A glutamate on a helix of human TATA box-binding protein-like 1 sits at the centre of this site, between hydrophobic side chains and the open edge of a strand. The binder is a nanobody, and both chains are numbered sequentially, not by an antibody scheme. All structures and binding effects here are computed, not measured.

Target: MDADSDVALDILITNVVCVFRTRCHLNLRKIALEGANVIYKRDVGKVLMKLRKPRITATIWSSGKIICTGATSEEEAKFGARRLARSLQKLGFQVIFTDFKVVNVLAVCNMPFEIRLPEFTKNNRPHASYEPELHPAVCYRIKSLRATLQIFSTGSITVTGPNVKAVATAVEQIYPFVFESRKEIL

Starting nanobody: EVQLVESGGGVVQPGGSLRLSCAASGFTISERFMYWYRQAAGIERELIAYIATDGSTHYVDSVKGRFTISRDNSENTMYLQMNSLRAEDTGLYYCARLNFRIGPRSYNSEDYFHWGQGTLVTVSS

In silico complex, binder last:
Amino acid sequence: MDADSDVALDILITNVVCVFRTRCHLNLRKIALEGANVIYKRDVGKVLMKLRKPRITATIWSSGKIICTGATSEEEAKFGARRLARSLQKLGFQVIFTDFKVVNVLAVCNMPFEIRLPEFTKNNRPHASYEPELHPAVCYRIKSLRATLQIFSTGSITVTGPNVKAVATAVEQIYPFVFESRKEIL
Amino acid sequence: EVQLVESGGGVVQPGGSLRLSCAASGFTISERFMYWYRQAAGIERELIAYIATDGSTHYVDSVKGRFTISRDNSENTMYLQMNSLRAEDTGLYYCARLNFRIGPRSYNSEDYFHWGQGTLVTVSS
């Protein structure tokens, strides 16, 4: 059997943040007393609820606003948000799943080479900023994508953006420039 | 299988023009960034231009204003229009696409571009 022999740069989605609204008031004390895997943050007026399948953490406000984190794909984020909404329905709330939106995506990719950060920064102004006394990574901003990359000398790159497409686009845009500043293997 | 085939290279006088083509198969060209690189003798490949998925373009300073990248999505082909050619533009011209996937780790490489075979451009009097 012919195995997949394509060599590709892996872009690993490590966190998807999404938001939705229930269109109903949520009694936080009731959720804390009757829900599973719940922590009530009385001081700040929110509840943290954890699901295991998919593995997500939800922050719940009494207004019906809910933020979910921890999914590793946009599909998984939406599926987990719907499961959270259903668990609130089982507690007796009149939940309508509305206004779902992915608001942030965090990804990692690793270059197979180390990067000369001072050279990279010099060649990529004004997008790149590098203050090694404060942060070990170059901060590279792509305003049109609303994306930010953190570039480490080891070749590790973290990427944040509003969705997976923006994250992938940011990686495509930056690849030739980090490659230009690669450290040679002797 | 992904393939990139460059054509349109040749010999041209300084100040002349040439149009290169990059015919793609195995993927839809409009869904990816597409890059033009060139390699002069004894020098590593250098980026000269790219076209993004939304059609926006980027050029290095040495070719800006002289070269125009474009694509024809119905023919799945990218072009490089080269005007006001100079002797220093001589070299092998390659088109390229980054190979990436969204997902778990599979294999490392020194270079994640998929390259065409190159087309030679010679600018001489």

That glutamate is target E172, met by the binder's CDR1 loop. CDR2 rests against target F177, while CDR3 pairs with the target strand at L9 and I11. Substitutions are always in the binder and are made on the current lead, initially the starting nanobody.

## Round 1

With F33R+Y35K+Y112I, the binder is predicted to bind far more loosely. In the lead, F33 covers target T169, E172 and Q173, Y35 hydrogen-bonds to the E172 backbone, and Y112 lies among target V7, A8, L9, P112 and Y175. The variant has no reliable placement. Losing three aromatic rings probably removes too much packing, though their effects cannot be separated.

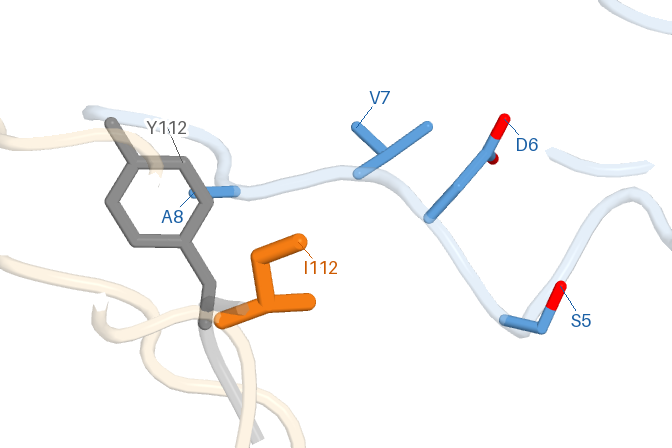
Y112I near target S5 to A8, with the old binder overlaid on the new pose, the old side chain gray, the new one orange and target residues blue. Throughout, dashed lines are the polar contacts of just the one model drawn; the text counts only contacts that most of the models share.

## Round 2

The G103V+R105H variant seems, as modelled, to bind about as strongly as the current lead. In CDR3, V103 keeps the backbone bond to target I11 and adds packing on D10, while position 105 stays peripheral. Main-chain pairing needs no particular side chain, which may explain the tolerance. The lead is unchanged.

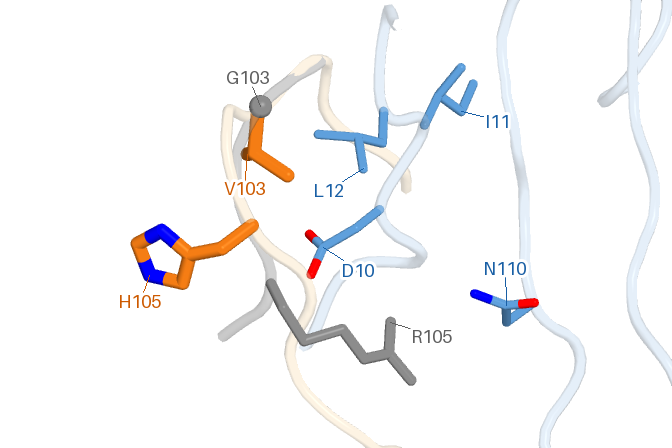
G103V+R105H beside target D10, I11, L12 and N110.

## Round 3

F33L+Y107M modifies the binder, and its predicted affinity falls. L33 still meets target E172 and Q173 but loses T169 and the backbone bond to E172. Binder Y107 only grazes the target, and M107 makes no lasting contact. Uncovering target T169 is a plausible cost, though the pair does not isolate it.

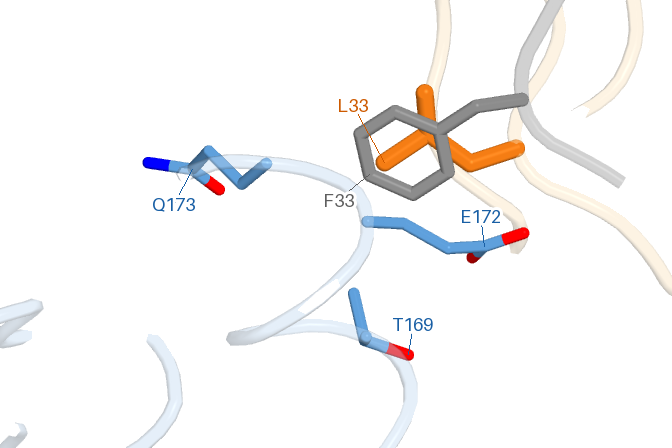
F33L beside target T169, E172 and Q173.

## Round 4

The H58N+R105S+Y107L+Y112L change is predicted to hurt. In CDR2, N58 largely gives up the histidine's packing on target F177, while positions 105 and 107 contribute little. L112 keeps much of the tyrosine's packing and gains a backbone bond to target D6. However, the binder shifts, parting its Y35 from target E172 and P176 and its F33 from T169. The weaker hold on the helix probably outweighs the gains.

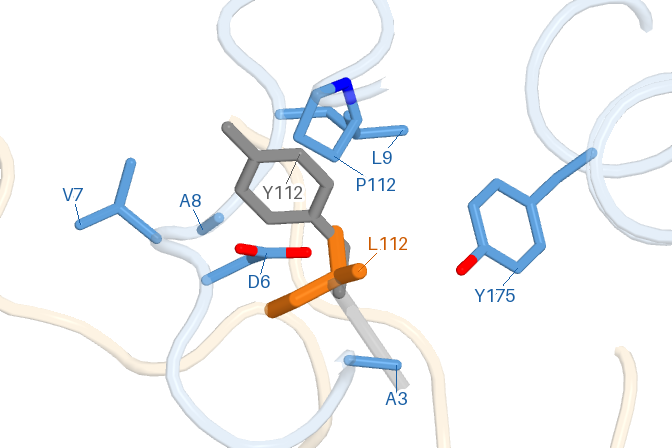
Y112L among target D6 to L9, P112 and Y175.

## Round 5

Predicted affinity after F100K+S106R+S109L stands far below that of the current lead. Binder F100 normally lies against target L9, I11, A168 and E172, with S106 bonding to D10 and S109 touching V7. No dependable complex emerges. Placing a charged lysine in that largely hydrophobic patch is one likely penalty.

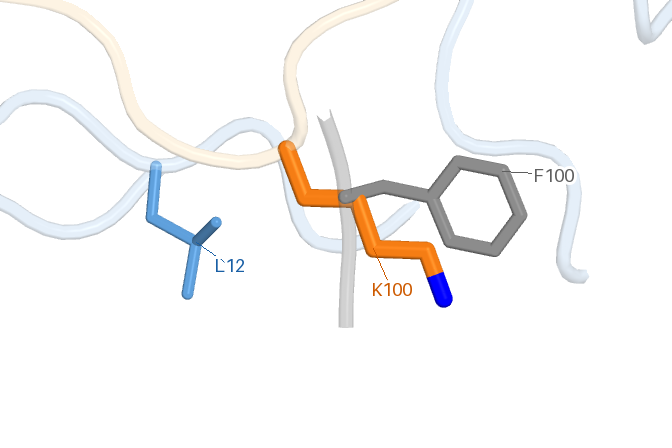
F100K near target L12, with the old binder overlaid on the new pose.

## Round 6

Once F33R+R101Q+Y112I is introduced, the binder is expected to bind far more loosely. Glutamine cannot reproduce the salt bridge from binder R101 to target D10, but the new contacts are too uncertain to read. F33R and Y112I also appear in round 1, which casts suspicion on them without singling out either.

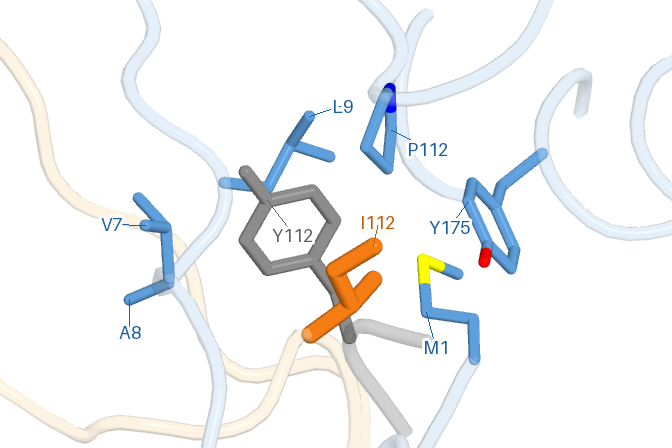
Y112I with target V7, A8, L9, P112 and Y175.

## Round 7

In the model, F33Y+S109M+E110L appears to bind far less strongly than the current lead. It adds a hydroxyl to the ring facing the target helix, enlarges the serine beside target V7, and removes a charge that only skirts target P112 and F179. Crowding is possible, but without a trustworthy pose the cause stays open.

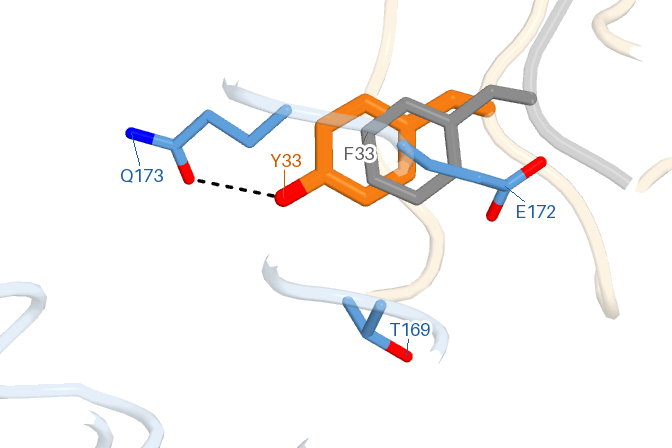
F33Y with target T169, E172 and Q173.

## Round 8

The binder takes F100I+Y112F, and its computed affinity holds steady. I100 keeps target I11 and E172, loses L9 and A168, and picks up M1 and D2. F112 retains the tyrosine's packing, suggesting that the hydroxyl is dispensable. The starting design remains the lead.

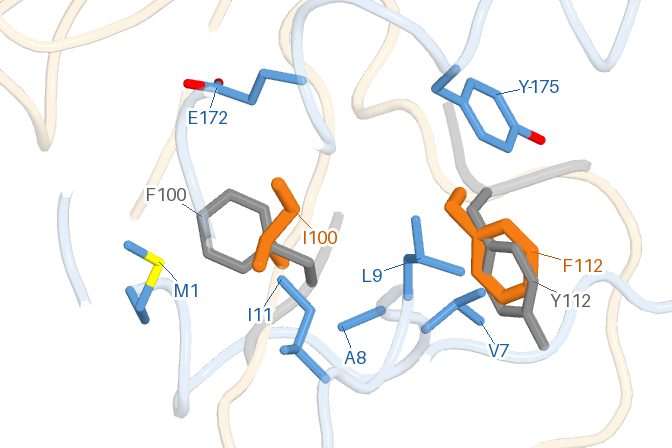
F100I+Y112F among target M1, V7 to L9, I11, E172 and Y175.

## Round 9

The N99L+I102W+Y112I change is predicted to hurt badly. In the lead, N99 hydrogen-bonds to the backbone of target V7, and I102 fits against target I11, I13 and V164. Leucine lacks the bonding amide, and tryptophan may be too bulky. These remain guesses, since the variant finds no convincing pose and also loses the ring at 112.

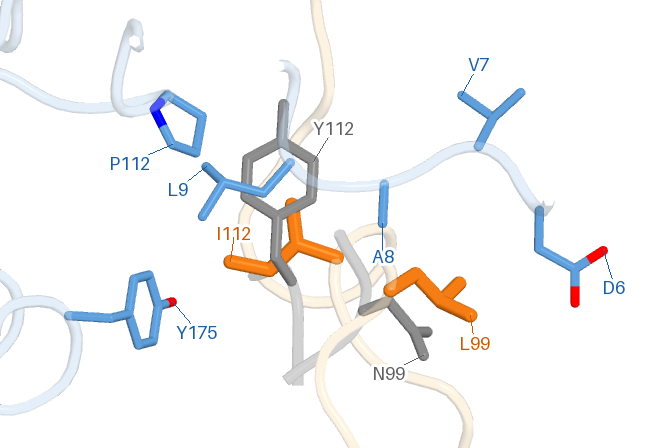
N99L+Y112I near target D6 to L9, P112 and Y175.

## Round 10

Modelled affinity after R32N+F100I+G103Y+R105K lies far below the current lead's. The arrangement is unresolved, but asparagine cannot keep the salt bridge from binder R32 to target E172. Since F100I is tolerated in round 8 and position 105 is peripheral, that lost charge or the bulk of Y103 is the likelier cause.

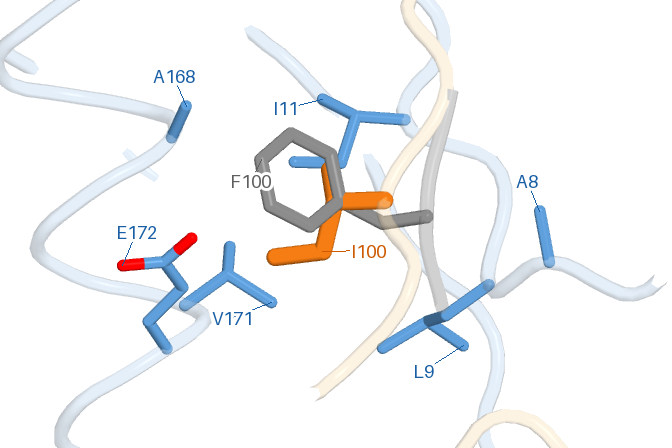
F100I with target L9, I11, A168, V171 and E172.

## Round 11

With Y35R+Y50Q+N99M+R101D in place, the binder is predicted to hold the target far more loosely. It loses the tyrosines lying on target P176 and F177 and the amide that bonds to V7. D101 also puts a negative charge where arginine pairs with target D10. Any of these could contribute, and no credible pose distinguishes them.

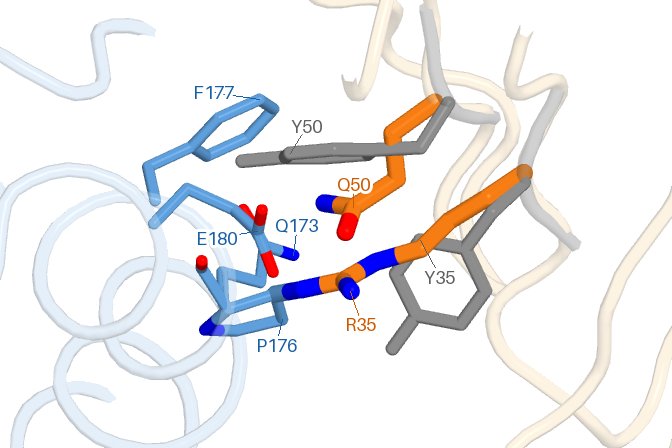
Y35R+Y50Q near target Q173, P176, F177 and E180, with the old binder overlaid on the new pose.

## Round 12

By prediction, F33V+T53P+F113L binds far more strongly than the current lead. V33 keeps its packing and backbone bond with target E172 but releases T169 and Q173. CDR2 takes over both: P53 meets T169, where threonine has no stable contact, and Y50 reaches Q173. L113 stays on target Y175, and binder E31 gains a backbone bond to target K165.

Unlike in round 3, T169 stays covered when position 33 shrinks, so valine and proline may be complementary. All three substitutions pass into the new lead.

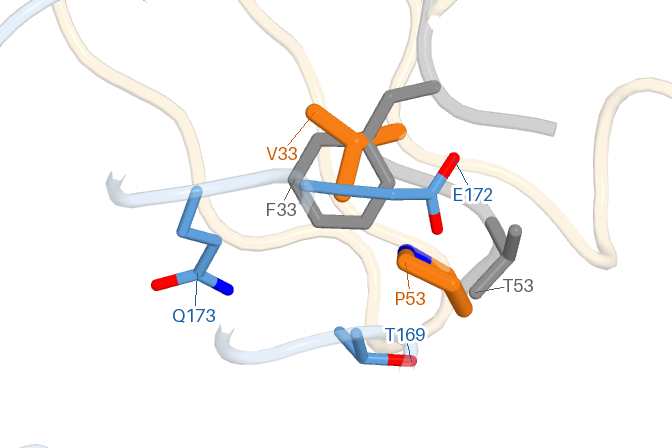
F33V+T53P beside target T169, E172 and Q173.

## Round 13

D54Q+G103K alters the binder, and its predicted affinity rises. Where aspartate only brushes target S144, the longer, neutral Q54 hydrogen-bonds to S144 and Q173 and leans on L145. K103 adds a salt bridge to target D10, packing on L12 and a backbone bond to I13. The pose shifts, costing binder Y112 some packing. Either substitution could supply the gain, and both are carried forward.

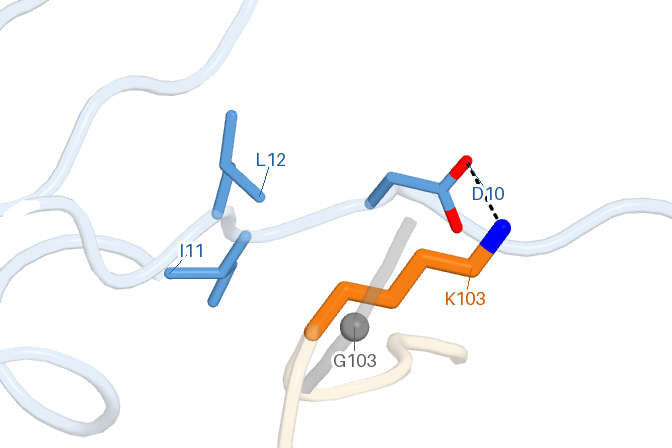
G103K beside target D10, I11 and L12.

## Round 14

The H58Y+Y107S change seems to do nothing to predicted binding. Y58 rests on target F177 as histidine does, suggesting that either ring serves, and S107 only skims target V7 and A8. Binder K103 loses its salt bridge to target D10 without evident net cost. The lead stays.

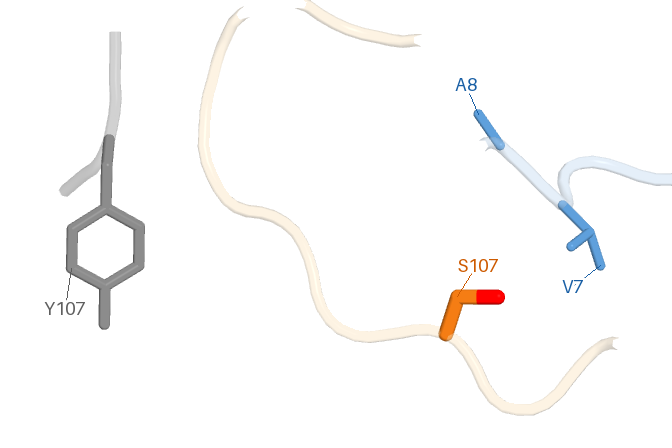
Y107S near target V7 and A8, with the old binder overlaid on the new pose.

## Round 15

Computed affinity after H58Y+F100I+Y107S stands level with that of the current lead, which is retained. Only F100I separates this variant from the previous one. I100 keeps target I11 and E172 while giving up L9 and A168, so the ring's extra reach appears unnecessary.

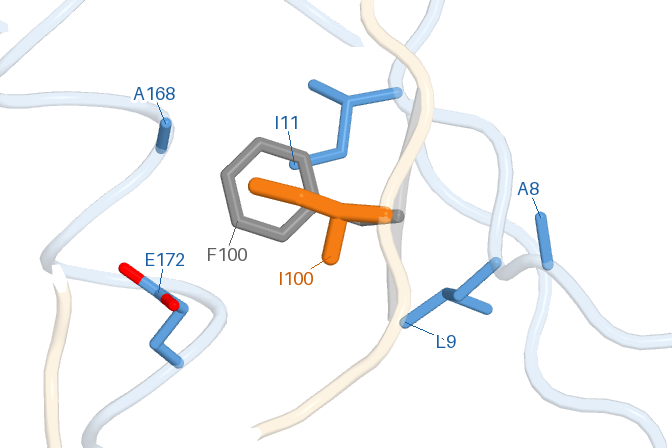
F100I among target A8, L9, I11, A168 and E172.

## Round 16

Given F100I+Y107S+N108R+E110G, the binder is expected to bind as before. I100 again meets target I11 and E172, and G110 hardly reaches V7. Previously idle positions engage, with S107 hydrogen-bonding to target D10 and R108 forming a salt bridge with target D6. Lost bonds from binder V33 and N99 may offset these gains, and the lead is unchanged.

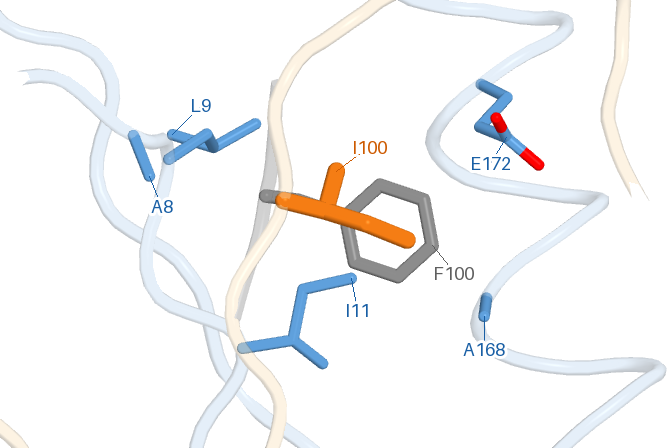
F100I beside target L9, I11, A168 and E172.

## Round 17

As modelled, E31Y+Q54Y+I102F binds far less strongly than the current lead. Y31 makes only glancing contact with target K165. Y54 keeps target L145 but forfeits the hydrogen bonds to S144 and Q173. F102 retains the isoleucine's partners and adds target A168, yet the pose moves and binder S56 also loses S144. The broken polar network is a plausible cause, as is extra bulk at 102.

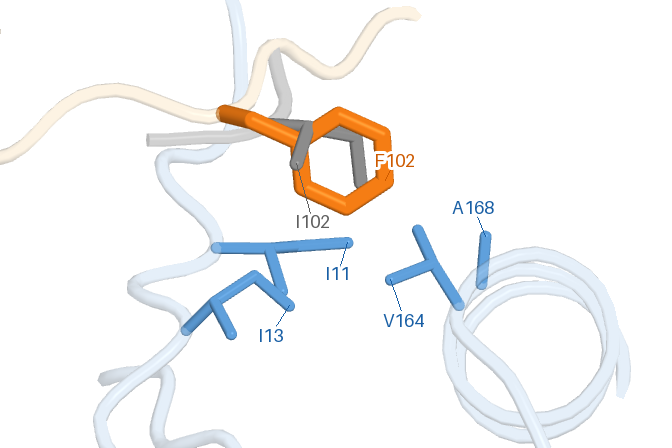
I102F among target I11, I13, V164 and A168.

## Round 18

Through F100I+K103G+Y107S+N108R, the binder's predicted affinity rises slightly. I100 keeps target I11 and E172 and bonds through its backbone to D2. G103 gives up the lysine's extra contacts but still pairs with target I11. S107 now touches target V7, R108 has no lasting partner, and binder Y112 regains target A8, L9 and P112. That recovered packing may repay the loss of lysine, though no single substitution can be credited. This variant becomes the lead.

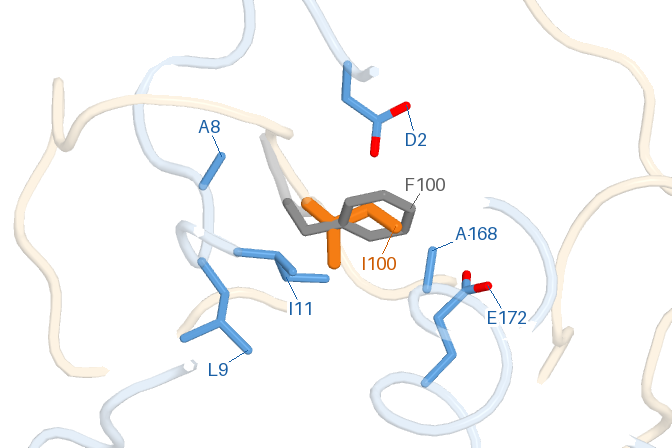
F100I with target D2, L9, I11, A168 and E172.

## The resulting design

The round 18 variant is the best overall and is predicted to bind far more tightly than the start. It carries F33V+T53P+D54Q+F100I+Y107S+N108R+F113L, with position 103 back to glycine.

Final nanobody: EVQLVESGGGVVQPGGSLRLSCAASGFTISERVMYWYRQAAGIERELIAYIAPQGSTHYVDSVKGRFTISRDNSENTMYLQMNSLRAEDTGLYYCARLNIRIGPRSSRSEDYLHWGQGTLVTVSS

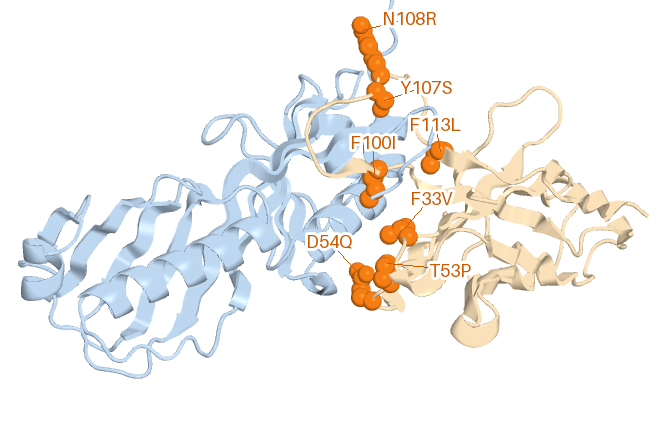
The whole final complex, with the target pale blue, the binder pale orange and side chains that differ from the start as orange spheres.

## What this target wants

Along the target helix, the predictions favor surrounding E172 with binder R32, V33 and Y35, while P53 covers target T169. They favor rings at binder positions 50 and 58 against target F177, and a glutamine at 54 that links target S144 and Q173.

Along the target strand, they favor backbone pairing through binder positions 99, 101 and 103, backed by hydrophobic side chains: phenylalanine or isoleucine at 100, isoleucine at 102, and tyrosine or phenylalanine at 112. Leucine at 113 suffices against target Y175. Extra salt bridges to target D6 or D10 bring no consistent predicted gain.

The predictions disfavor variants with charge at binder positions 33, 35 or 100, large rings at 54 or 102, an aliphatic residue at 112, or the loss of R32, N99 or R101. Each of these warnings comes from combined substitutions, so it marks a risk without establishing an individual effect.